# Recognising a helical face: a nanobody against an Hpt domain

The site on this Hpt domain-containing protein from Pararhodobacter zhoushanensis poses a problem of mixed chemistry. Its helices present aliphatic and aromatic side chains, which are favorable to bury, beside carboxylates, amides and a lysine, which are costly to take out of water unless given a partner. A binder has to accommodate both kinds at once.

Target sequence: MIDWEHVNQLRTDVGDGFDDIVEVFLQEVSDRLARVDVDADLQTLAADLHFLKGAALNLGFQDFAERCARGEDSAMAGRRGEVTLSELIQSFEDTRAAFVSGLSRQAA

The binder is a nanobody of 115 residues, numbered sequentially along the chain rather than by an antibody scheme.

Starting sequence: QVQLQESGGGLVQAGGSLRLSCAVSGISLSYLDMYWYRQAPGKQRELVAIILLSGNTYYADSAKGRFTISRDNTKNTVYLQMDNLKPEDTAVYYCNAREDYDSYWGQGTQVTVSS

Here is the predicted structure of the unmutated complex.
């Protein structure tokens, strides 16, 4: 689920620069997600998931951010096996697709 | 408890410069995305600049090339360097810190740019 109220407030706050800031936030998530290593030490894994959670919330990606939060909790508890990178990647890709589609509907 | 305190505003002539500060207490800057907003009388609040946890920055079109956001983790303070100021930059400037689901705001500092 995407927090469209948050997204619309961001558009209002930024105006003409909205597409540019959206690209910045999407790249923040993509770049860090591409570097996540579930076999890294648990502190590093938890920190990466924490970063992803915060970066996703900038875009209002609530469901993806919650997945990152649960992964962060699992890593902090020593349960690295509960962190499934392929599911995180799929969740982000699905959310990005829904976001792009939803932006077209909001603009129409 | 998290507190944000802006300072450095004031009256300046067009073409001049100001440096705004946002001192953060109760949490380390290393956990925060930091935003500067501004609001002129009768207008909606607008985003000016962002510095993200990664160190990456974003600037509104009105600020690009003139404003620079930065942070000093040793002082737990975020700055907005504003150069080549114009009368349309006159506003109350607010810093905003975001950590997960939490959002914290300062009281604002007035910037007035005279012709």
């Amino acid at each position: 689920m995407i927090d469209w109220e948050h997204v619309n407030q961001l558009r209002t706050d930024v105006g003409d620069g909205f597409d540019d800031i959206v690209e910045v936030f999407l790249q923040e998530v993509s770049d860090r997600l591409a570097r996540v290593d579930v076999d890294a030490d648990l502190q590093t894994l938890a920190a990466d998931l924490h970063f992803l959670k915060g970066a996703a919330l900038n875009l209002g990606f609530q469901d993806f951010a919650e997945r990152c939060a649960r992964g962060e909790d699992s890593a902090m508890a020593g349960r690295r096996g509960e962190v499934t990178l392929s599911e995180l990647i799929q969740s982000f890709e699905d959310t990005r697709a829904a976001f792009v589609s939803g932006l077209s509907r909001q603009a129409a | 408890q998290v507190q944000l305190q802006e300072s450095g505003g004031g009256l300046v002539q067009a073409g001049g410069s100001l440096r705004l500060s946002c001192a953060v207490s109760g949490i380390s800057l290393s956990y925060l995305d930091m935003y500067w907003y501004r609001q002129a009388p009768g207008k909606q609040r607008e985003l000016v600049a962002i510095i993200l946890l990664s160190g990456n920055t974003y600037y509104a079109d009105s600020a690009k090339g003139r404003f620079t956001i930065s942070r000093d983790n040793t002082k737990n303070t975020v700055y907005l360097q504003m150069d080549n100021l114009k009368p349309e930059d006159t506003a109350v400037y607010y810093c905003n810190a975001r950590e997960d689901y939490d959002s914290y705001w300062g009281q604002g500092t007035q910037v007035t740019v005279s012709s």

All structures and binding outcomes here are computed predictions, not measurements. Each step makes one substitution in the running best, which is initially the starting design.

## Step 1: Tyr101 to Glu

Predicted affinity after changing Tyr101 to Glu turns out lower. This CDR3 tyrosine rests against the target's Leu57. Glutamate still reaches that leucine, but a carboxylate is probably a poorer cover for hydrocarbon than a ring. Elsewhere, the binder's Leu53 loses contact with the target's Phe51.

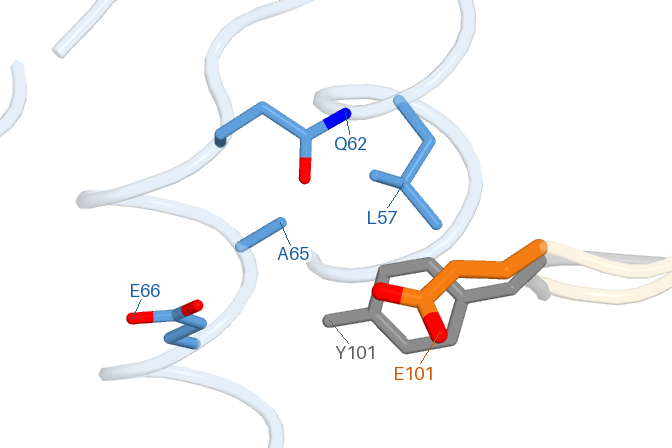
Tyr101 to Glu near the target's Leu57, Ala65 and Glu66, with the old side chain gray, the new one orange and target residues blue. Each close-up shows one of several predicted models, with close polar atoms joined by dashes; a bond that most other predictions lack is treated as absent in the text.

## Step 2: Tyr58 to His

Replacing Tyr58 with His has a large predicted cost for complex formation. In CDR2, the tyrosine lies on the target's Val14 and Ile21; with histidine, no reliable binding geometry emerges. The smaller, more polar ring seems to offer too little to this nonpolar patch.

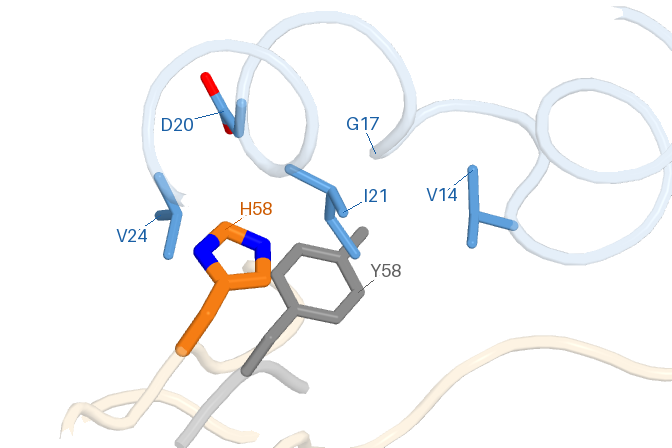
Tyr58 to His beside the target's Val14, Ile21 and Val24.

## Step 3: Asp100 to Asn

With Asn in place of Asp100, the binder is predicted to underperform the running best. The CDR3 aspartate forms a salt bridge with the target's Lys53, whereas asparagine rests on the target's Leu57 instead. Since the two side chains are nearly the same size, the missing charge is the likely cause.

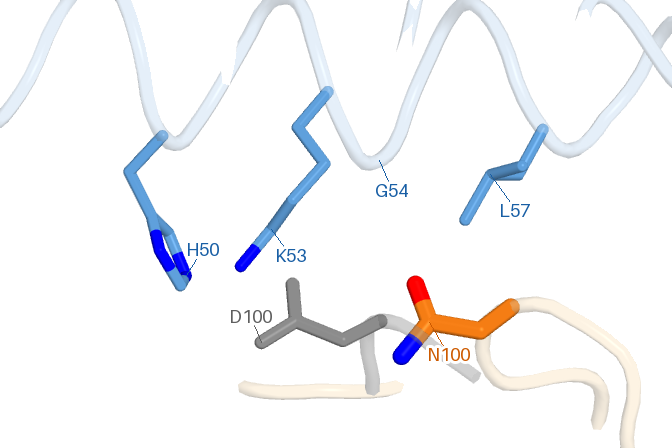
Asp100 to Asn beside the target's Lys53 and Leu57.

## Step 4: Tyr101 to Val

Tyr101 to Val registers as a predicted regression from the running best. Valine only grazes the target's Leu57, which the tyrosine covers. Being nonpolar is evidently not enough here, and a short, branched side chain probably lacks the reach.

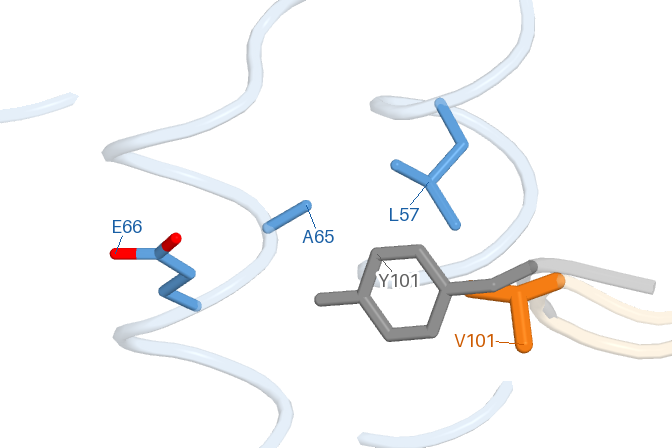
Tyr101 to Val near the target's Leu57, Ala65 and Glu66.

## Step 5: Ser54 to Val

Carrying Val for Ser54, the binder is expected to attach much less firmly. This CDR2 serine hydrogen-bonds to the target's Glu28 and sits against its Phe51. The variant cannot be placed with confidence, plausibly because valine removes the hydroxyl and pushes a methyl group toward a carboxylate.

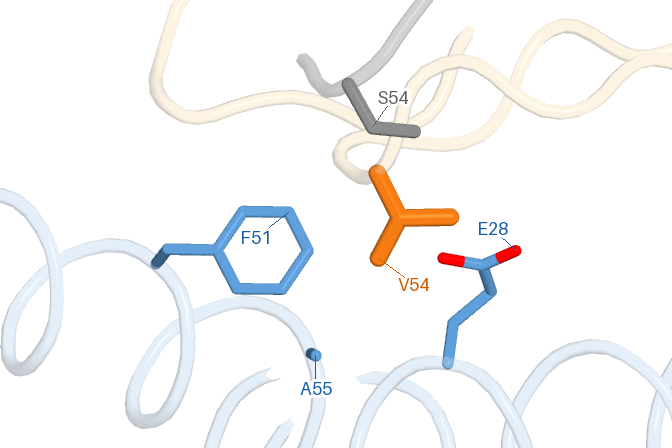
Ser54 to Val beside the target's Glu28 and Phe51.

## Step 6: Tyr58 to Gly

Computed affinity following Tyr58 to Gly comes out far lower. Glycine removes the ring that covers the target's Val14 and Ile21, and the binder finds no dependable orientation. Together with the histidine result, this suggests that the patch needs substantial nonpolar surface.

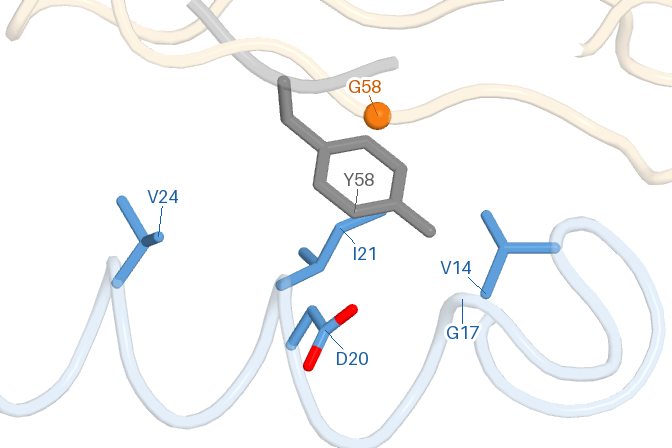
Tyr58 to Gly beside the target's Val14, Ile21 and Val24.

## Step 7: Leu52 to Glu

For Leu52 to Glu, the predicted consequence is a heavy loss of binding. The CDR2 leucine nestles against the target's Phe25 and Glu28, while the variant has no convincing bound structure. A glutamate here would probably be partly buried next to another negative charge, adding repulsion to the cost of shedding water.

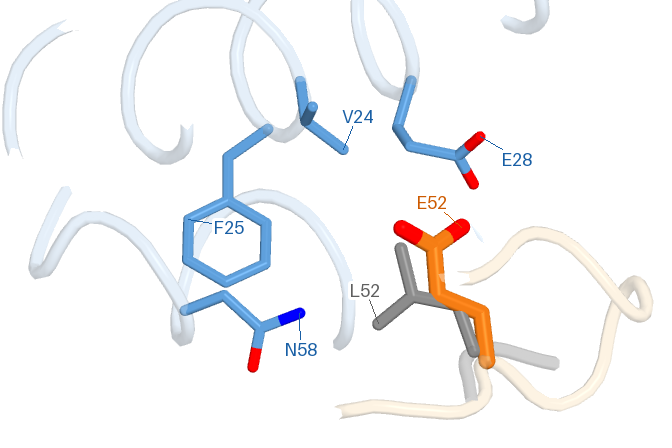
Leu52 to Glu, laid onto the earlier design's pose, near the target's Phe25 and Glu28.

## Step 8: Asp33 to Asn

With Asp33 changed to Asn, the modelled binder falls far short of the running best. The CDR1 aspartate hydrogen-bonds to the target's Asn58. Although an amide can also form such bonds, the variant's placement is uncertain, which suggests that the site depends on the carboxylate's charge or its strength as an acceptor.

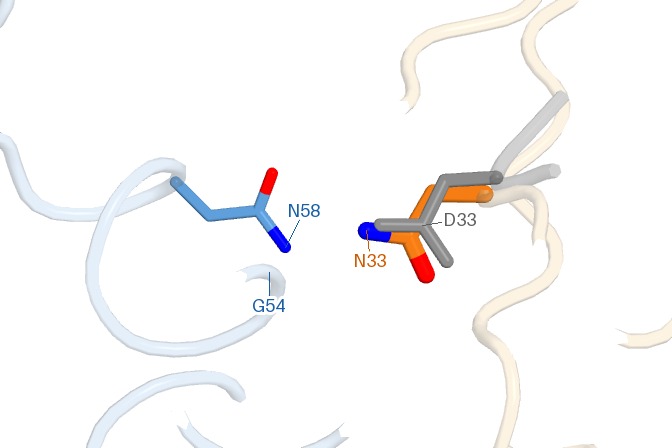
Asp33 to Asn beside the target's Gly54 and Asn58.

## Step 9: Asp33 to Leu

Asp33 to Leu marks a severe predicted setback. Leucine touches the target's Phe25 and Asn58, and the binder's Leu47 gains contact with the target's Ile21, but the hydrogen bond from position 33 is gone. The added packing apparently cannot compensate for depriving the target's amide of a polar partner.

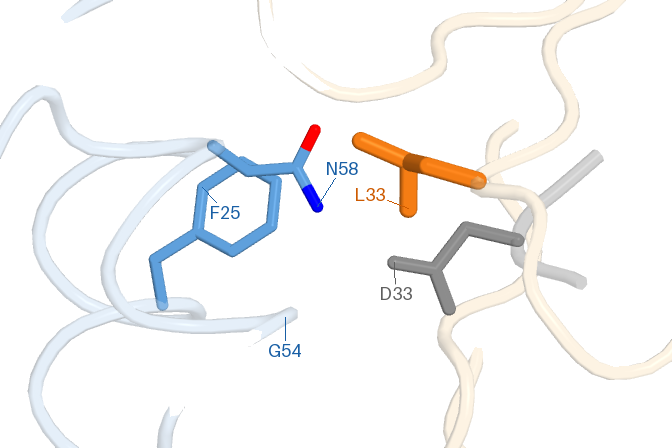
Asp33 to Leu beside the target's Phe25, Gly54 and Asn58.

## Step 10: Tyr101 to Arg

Bearing Arg instead of Tyr101, the binder is predicted to hold the target less firmly. Arginine is long, yet it hardly brushes the target's Leu57. With acidic, small nonpolar and basic replacements all behind tyrosine, the broad, flat ring looks like the useful feature.

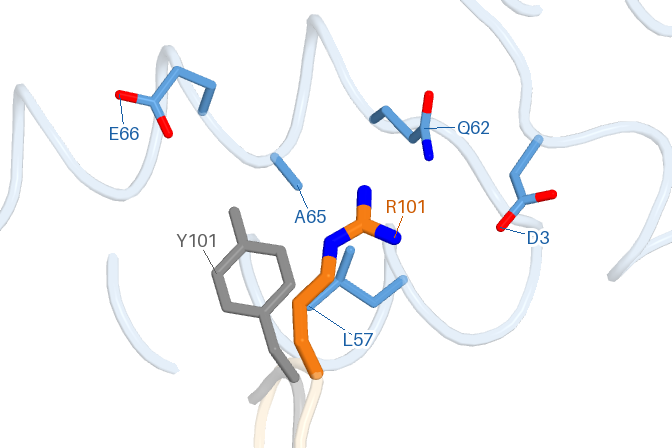
Tyr101 to Arg near the target's Leu57, Gln62 and Glu66.

## Step 11: Leu52 to Gly

Predicted affinity following Leu52 to Gly drops sharply. Glycine has no side chain to lay against the target's Phe25 and Glu28, and no trustworthy complex results. No charge is introduced this time, so the leucine's packing probably matters in itself, although glycine may also loosen the loop.

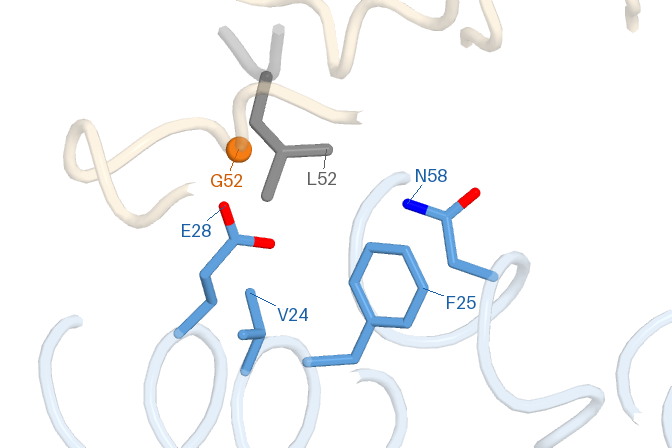
Leu52 to Gly near the target's Val24, Phe25 and Glu28.

## Step 12: Leu32 to Ala

Changing Leu32 to Ala brings a predicted gain in complex formation. Neither side chain at this CDR1 position makes a lasting contact with the target, so the contacts do not explain the result. An indirect effect on the loop that carries the binder's Asp33 is possible. Ala32 is carried forward.

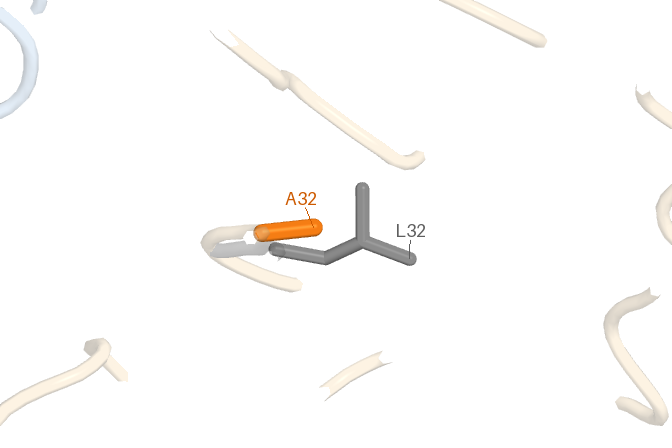
Leu32 to Ala, with no target residue close enough to be drawn.

## Step 13: Ser54 to Lys

With Lys in place of Ser54, the binder is computed to trail the running best by a wide margin. Lysine could in principle pair with the target's Glu28, serine's hydrogen-bond partner, but no credible arrangement is found. As with valine, the space between the target's Glu28 and Phe51 may be too tight.

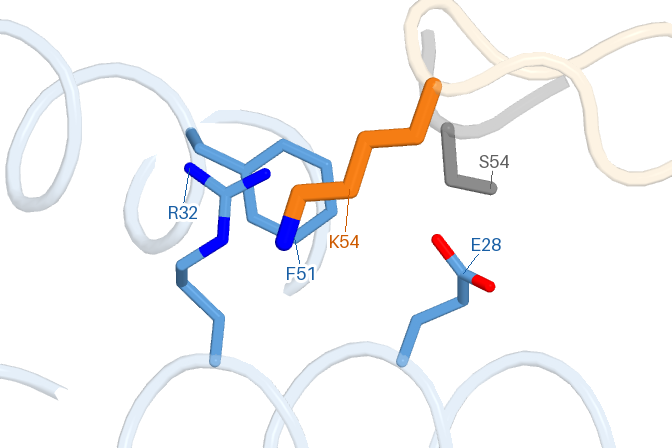
Ser54 to Lys, laid onto the earlier design's pose, near the target's Glu28, Arg32 and Phe51.

## Step 14: Asn56 to Arg

Asn56 to Arg ranks as a predicted improvement on the running best. The CDR2 asparagine hydrogen-bonds to the target's Glu28. Arginine extends along the target's Val24 and Gln27, hydrogen-bonds to that glutamine, and forms salt bridges with Glu28 and Asp31 on the same helix.

Nearby, the binder's Ser54 adds a backbone hydrogen bond to Glu28, and its Tyr58 reaches Val24. A long stem ending in a positive charge appears well matched to this stretch, where nonpolar surface leads to acidic side chains. Arg56 joins Ala32 in the running best.

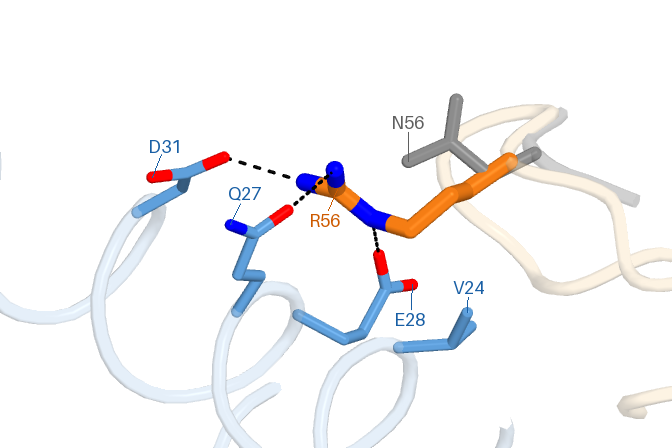
Asn56 to Arg beside the target's Val24, Gln27, Glu28 and Asp31.

## Step 15: Ile50 to Phe

Carrying Phe for Ile50, the binder is expected to attach far more weakly. In the running best, this CDR2 isoleucine meets the target's Ile21 and Phe25, and phenylalanine also reaches Val24. However, the binder's Tyr58 loses the target's Asp20 and Val24, and Ser54 gives up its backbone hydrogen bond. Despite new contacts elsewhere, the bulkier ring seems to displace its neighbours.

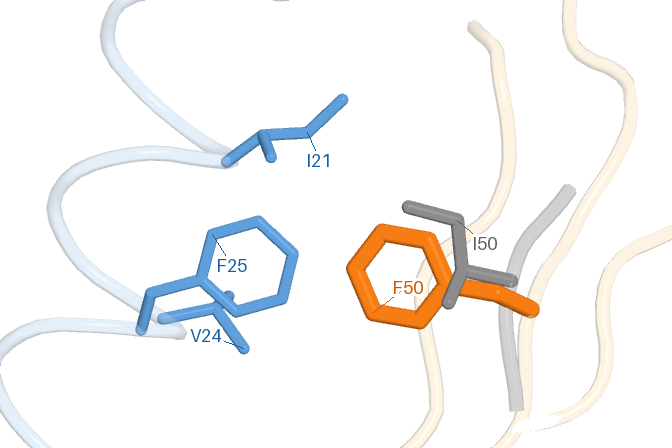
Ile50 to Phe beside the target's Ile21, Val24 and Phe25.

## Step 16: Leu52 to Val

Modelled affinity following Leu52 to Val turns out much lower. Valine still touches the target's Phe25 and Glu28, but the binder's Ser54 loses its backbone hydrogen bond and Leu47 its packing against the target's Asp13. New contacts, including a salt bridge from the binder's Arg98 to Asp13, do not offset this. The shorter side chain may change how the whole binder sits.

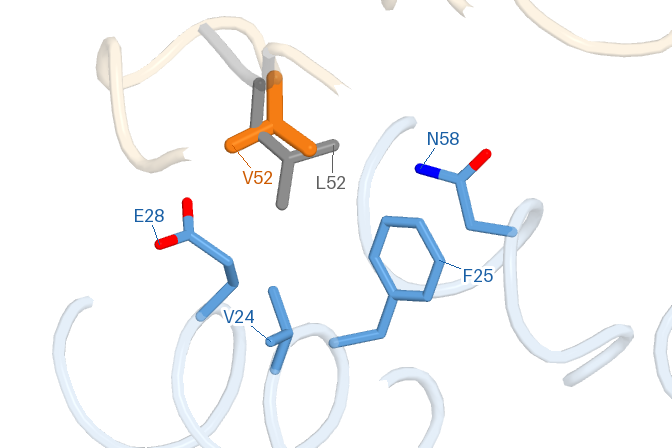
Leu52 to Val near the target's Val24, Phe25 and Glu28.

## Step 17: Arg98 to Gly

The predicted effect of Arg98 to Gly on complex formation is a large loss. This CDR3 arginine only skims the target's His6 and Asn58, yet without it the binder has no well-defined placement. Such light contacts do not account for the result; arginine may support the loop's shape, or glycine may make it too flexible.

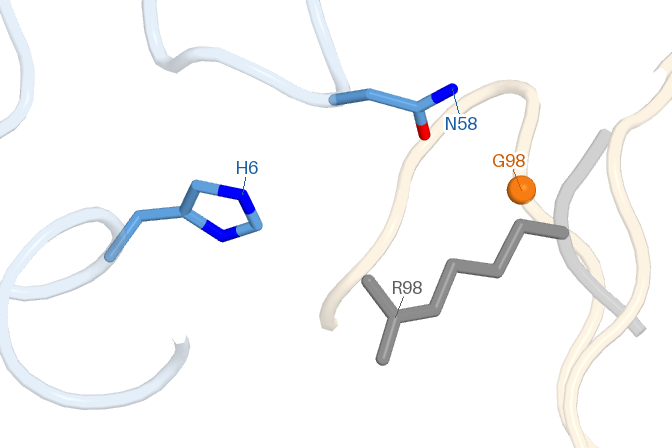
Arg98 to Gly near the target's His6 and Asn58.

## Step 18: Ser54 to Val

With Ser54 changed to Val, now alongside Ala32 and Arg56, the binder is predicted to fall well below the running best. Serine at this stage bonds to the target's Glu28 through both side chain and backbone, and touches Phe51. Valine again leaves the complex unresolved, so Arg56's hold on the same glutamate apparently cannot replace a small, polar residue here.

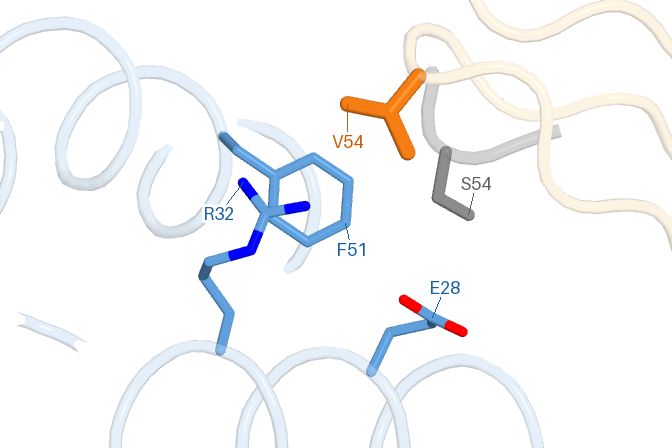
Ser54 to Val near the target's Glu28, Arg32 and Phe51.

## Step 19: Tyr58 to Trp

Tyr58 to Trp enters as a predicted advance on the running best. Tyrosine now lies against the target's Asp20, Ile21 and Val24; tryptophan keeps these contacts and extends to Val14 and Gly17. The larger indole probably covers the patch more completely, consistent with the losses for histidine and glycine. Trp58 is kept.

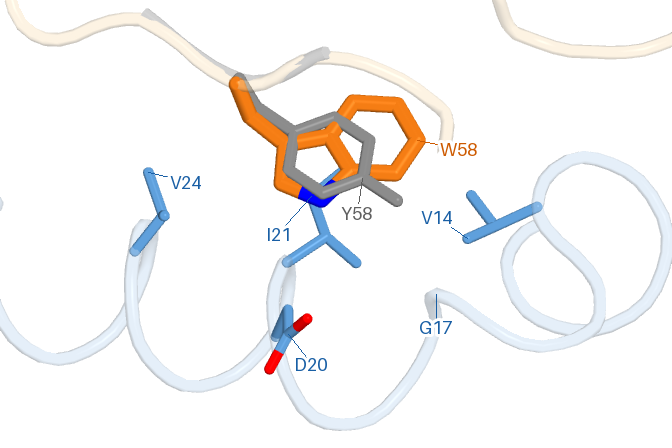
Tyr58 to Trp beside the target's Val14, Gly17, Asp20, Ile21 and Val24.

## The resulting complex

The best design combines Leu32 to Ala, Asn56 to Arg and Tyr58 to Trp. It is predicted to bind far better than the starting design, with a confidently modelled interface.

Final sequence: QVQLQESGGGLVQAGGSLRLSCAVSGISLSYADMYWYRQAPGKQRELVAIILLSGRTWYADSAKGRFTISRDNTKNTVYLQMDNLKPEDTAVYYCNAREDYDSYWGQGTQVTVSS

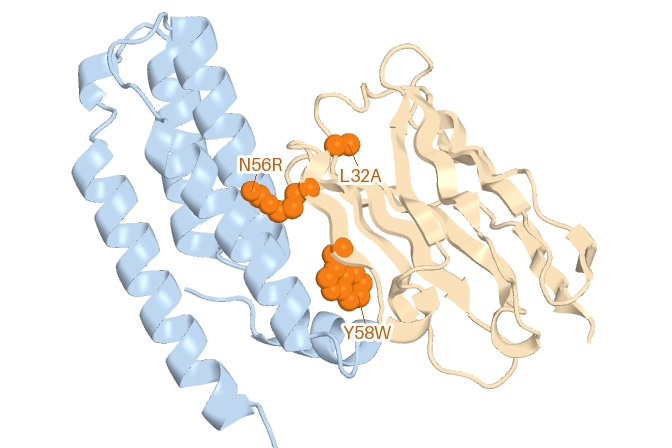
The whole final complex, with the target pale blue, the binder pale orange and the side chains that differ from the start as orange spheres.

## What the target asks of a binder

The predictions favor a closely fitted nonpolar centre supplied by CDR2. Binder position 58 suits a large aromatic over the target's Val14, Ile21 and Val24. The binder's Ile50 and Leu52 suit the surface around the target's Phe25, and Tyr101 in CDR3 provides a ring against the target's Leu57.

Around this centre, they favor specific polar partners: the binder's Asp33 for the target's Asn58, Asp100 for Lys53, a small Ser54 for Glu28, and a long, cationic Arg56 for Glu28 and Asp31. Ala32 and Arg98 are also preferred, for reasons that may be indirect. The binder's Tyr35 bonds to the target's Asn58, and its framework engages the target's Asp13 through Tyr37, Arg45 and Leu47, though no step tests these positions.

The predictions argue against neutralising the binder's Asp33 or Asp100, enlarging positions 50 or 54, shrinking or charging position 52, and giving up the large rings at 58 and 101. On this surface they favor side chains that match the available space and preserve their neighbours' hydrogen bonds over those that merely touch more of the target.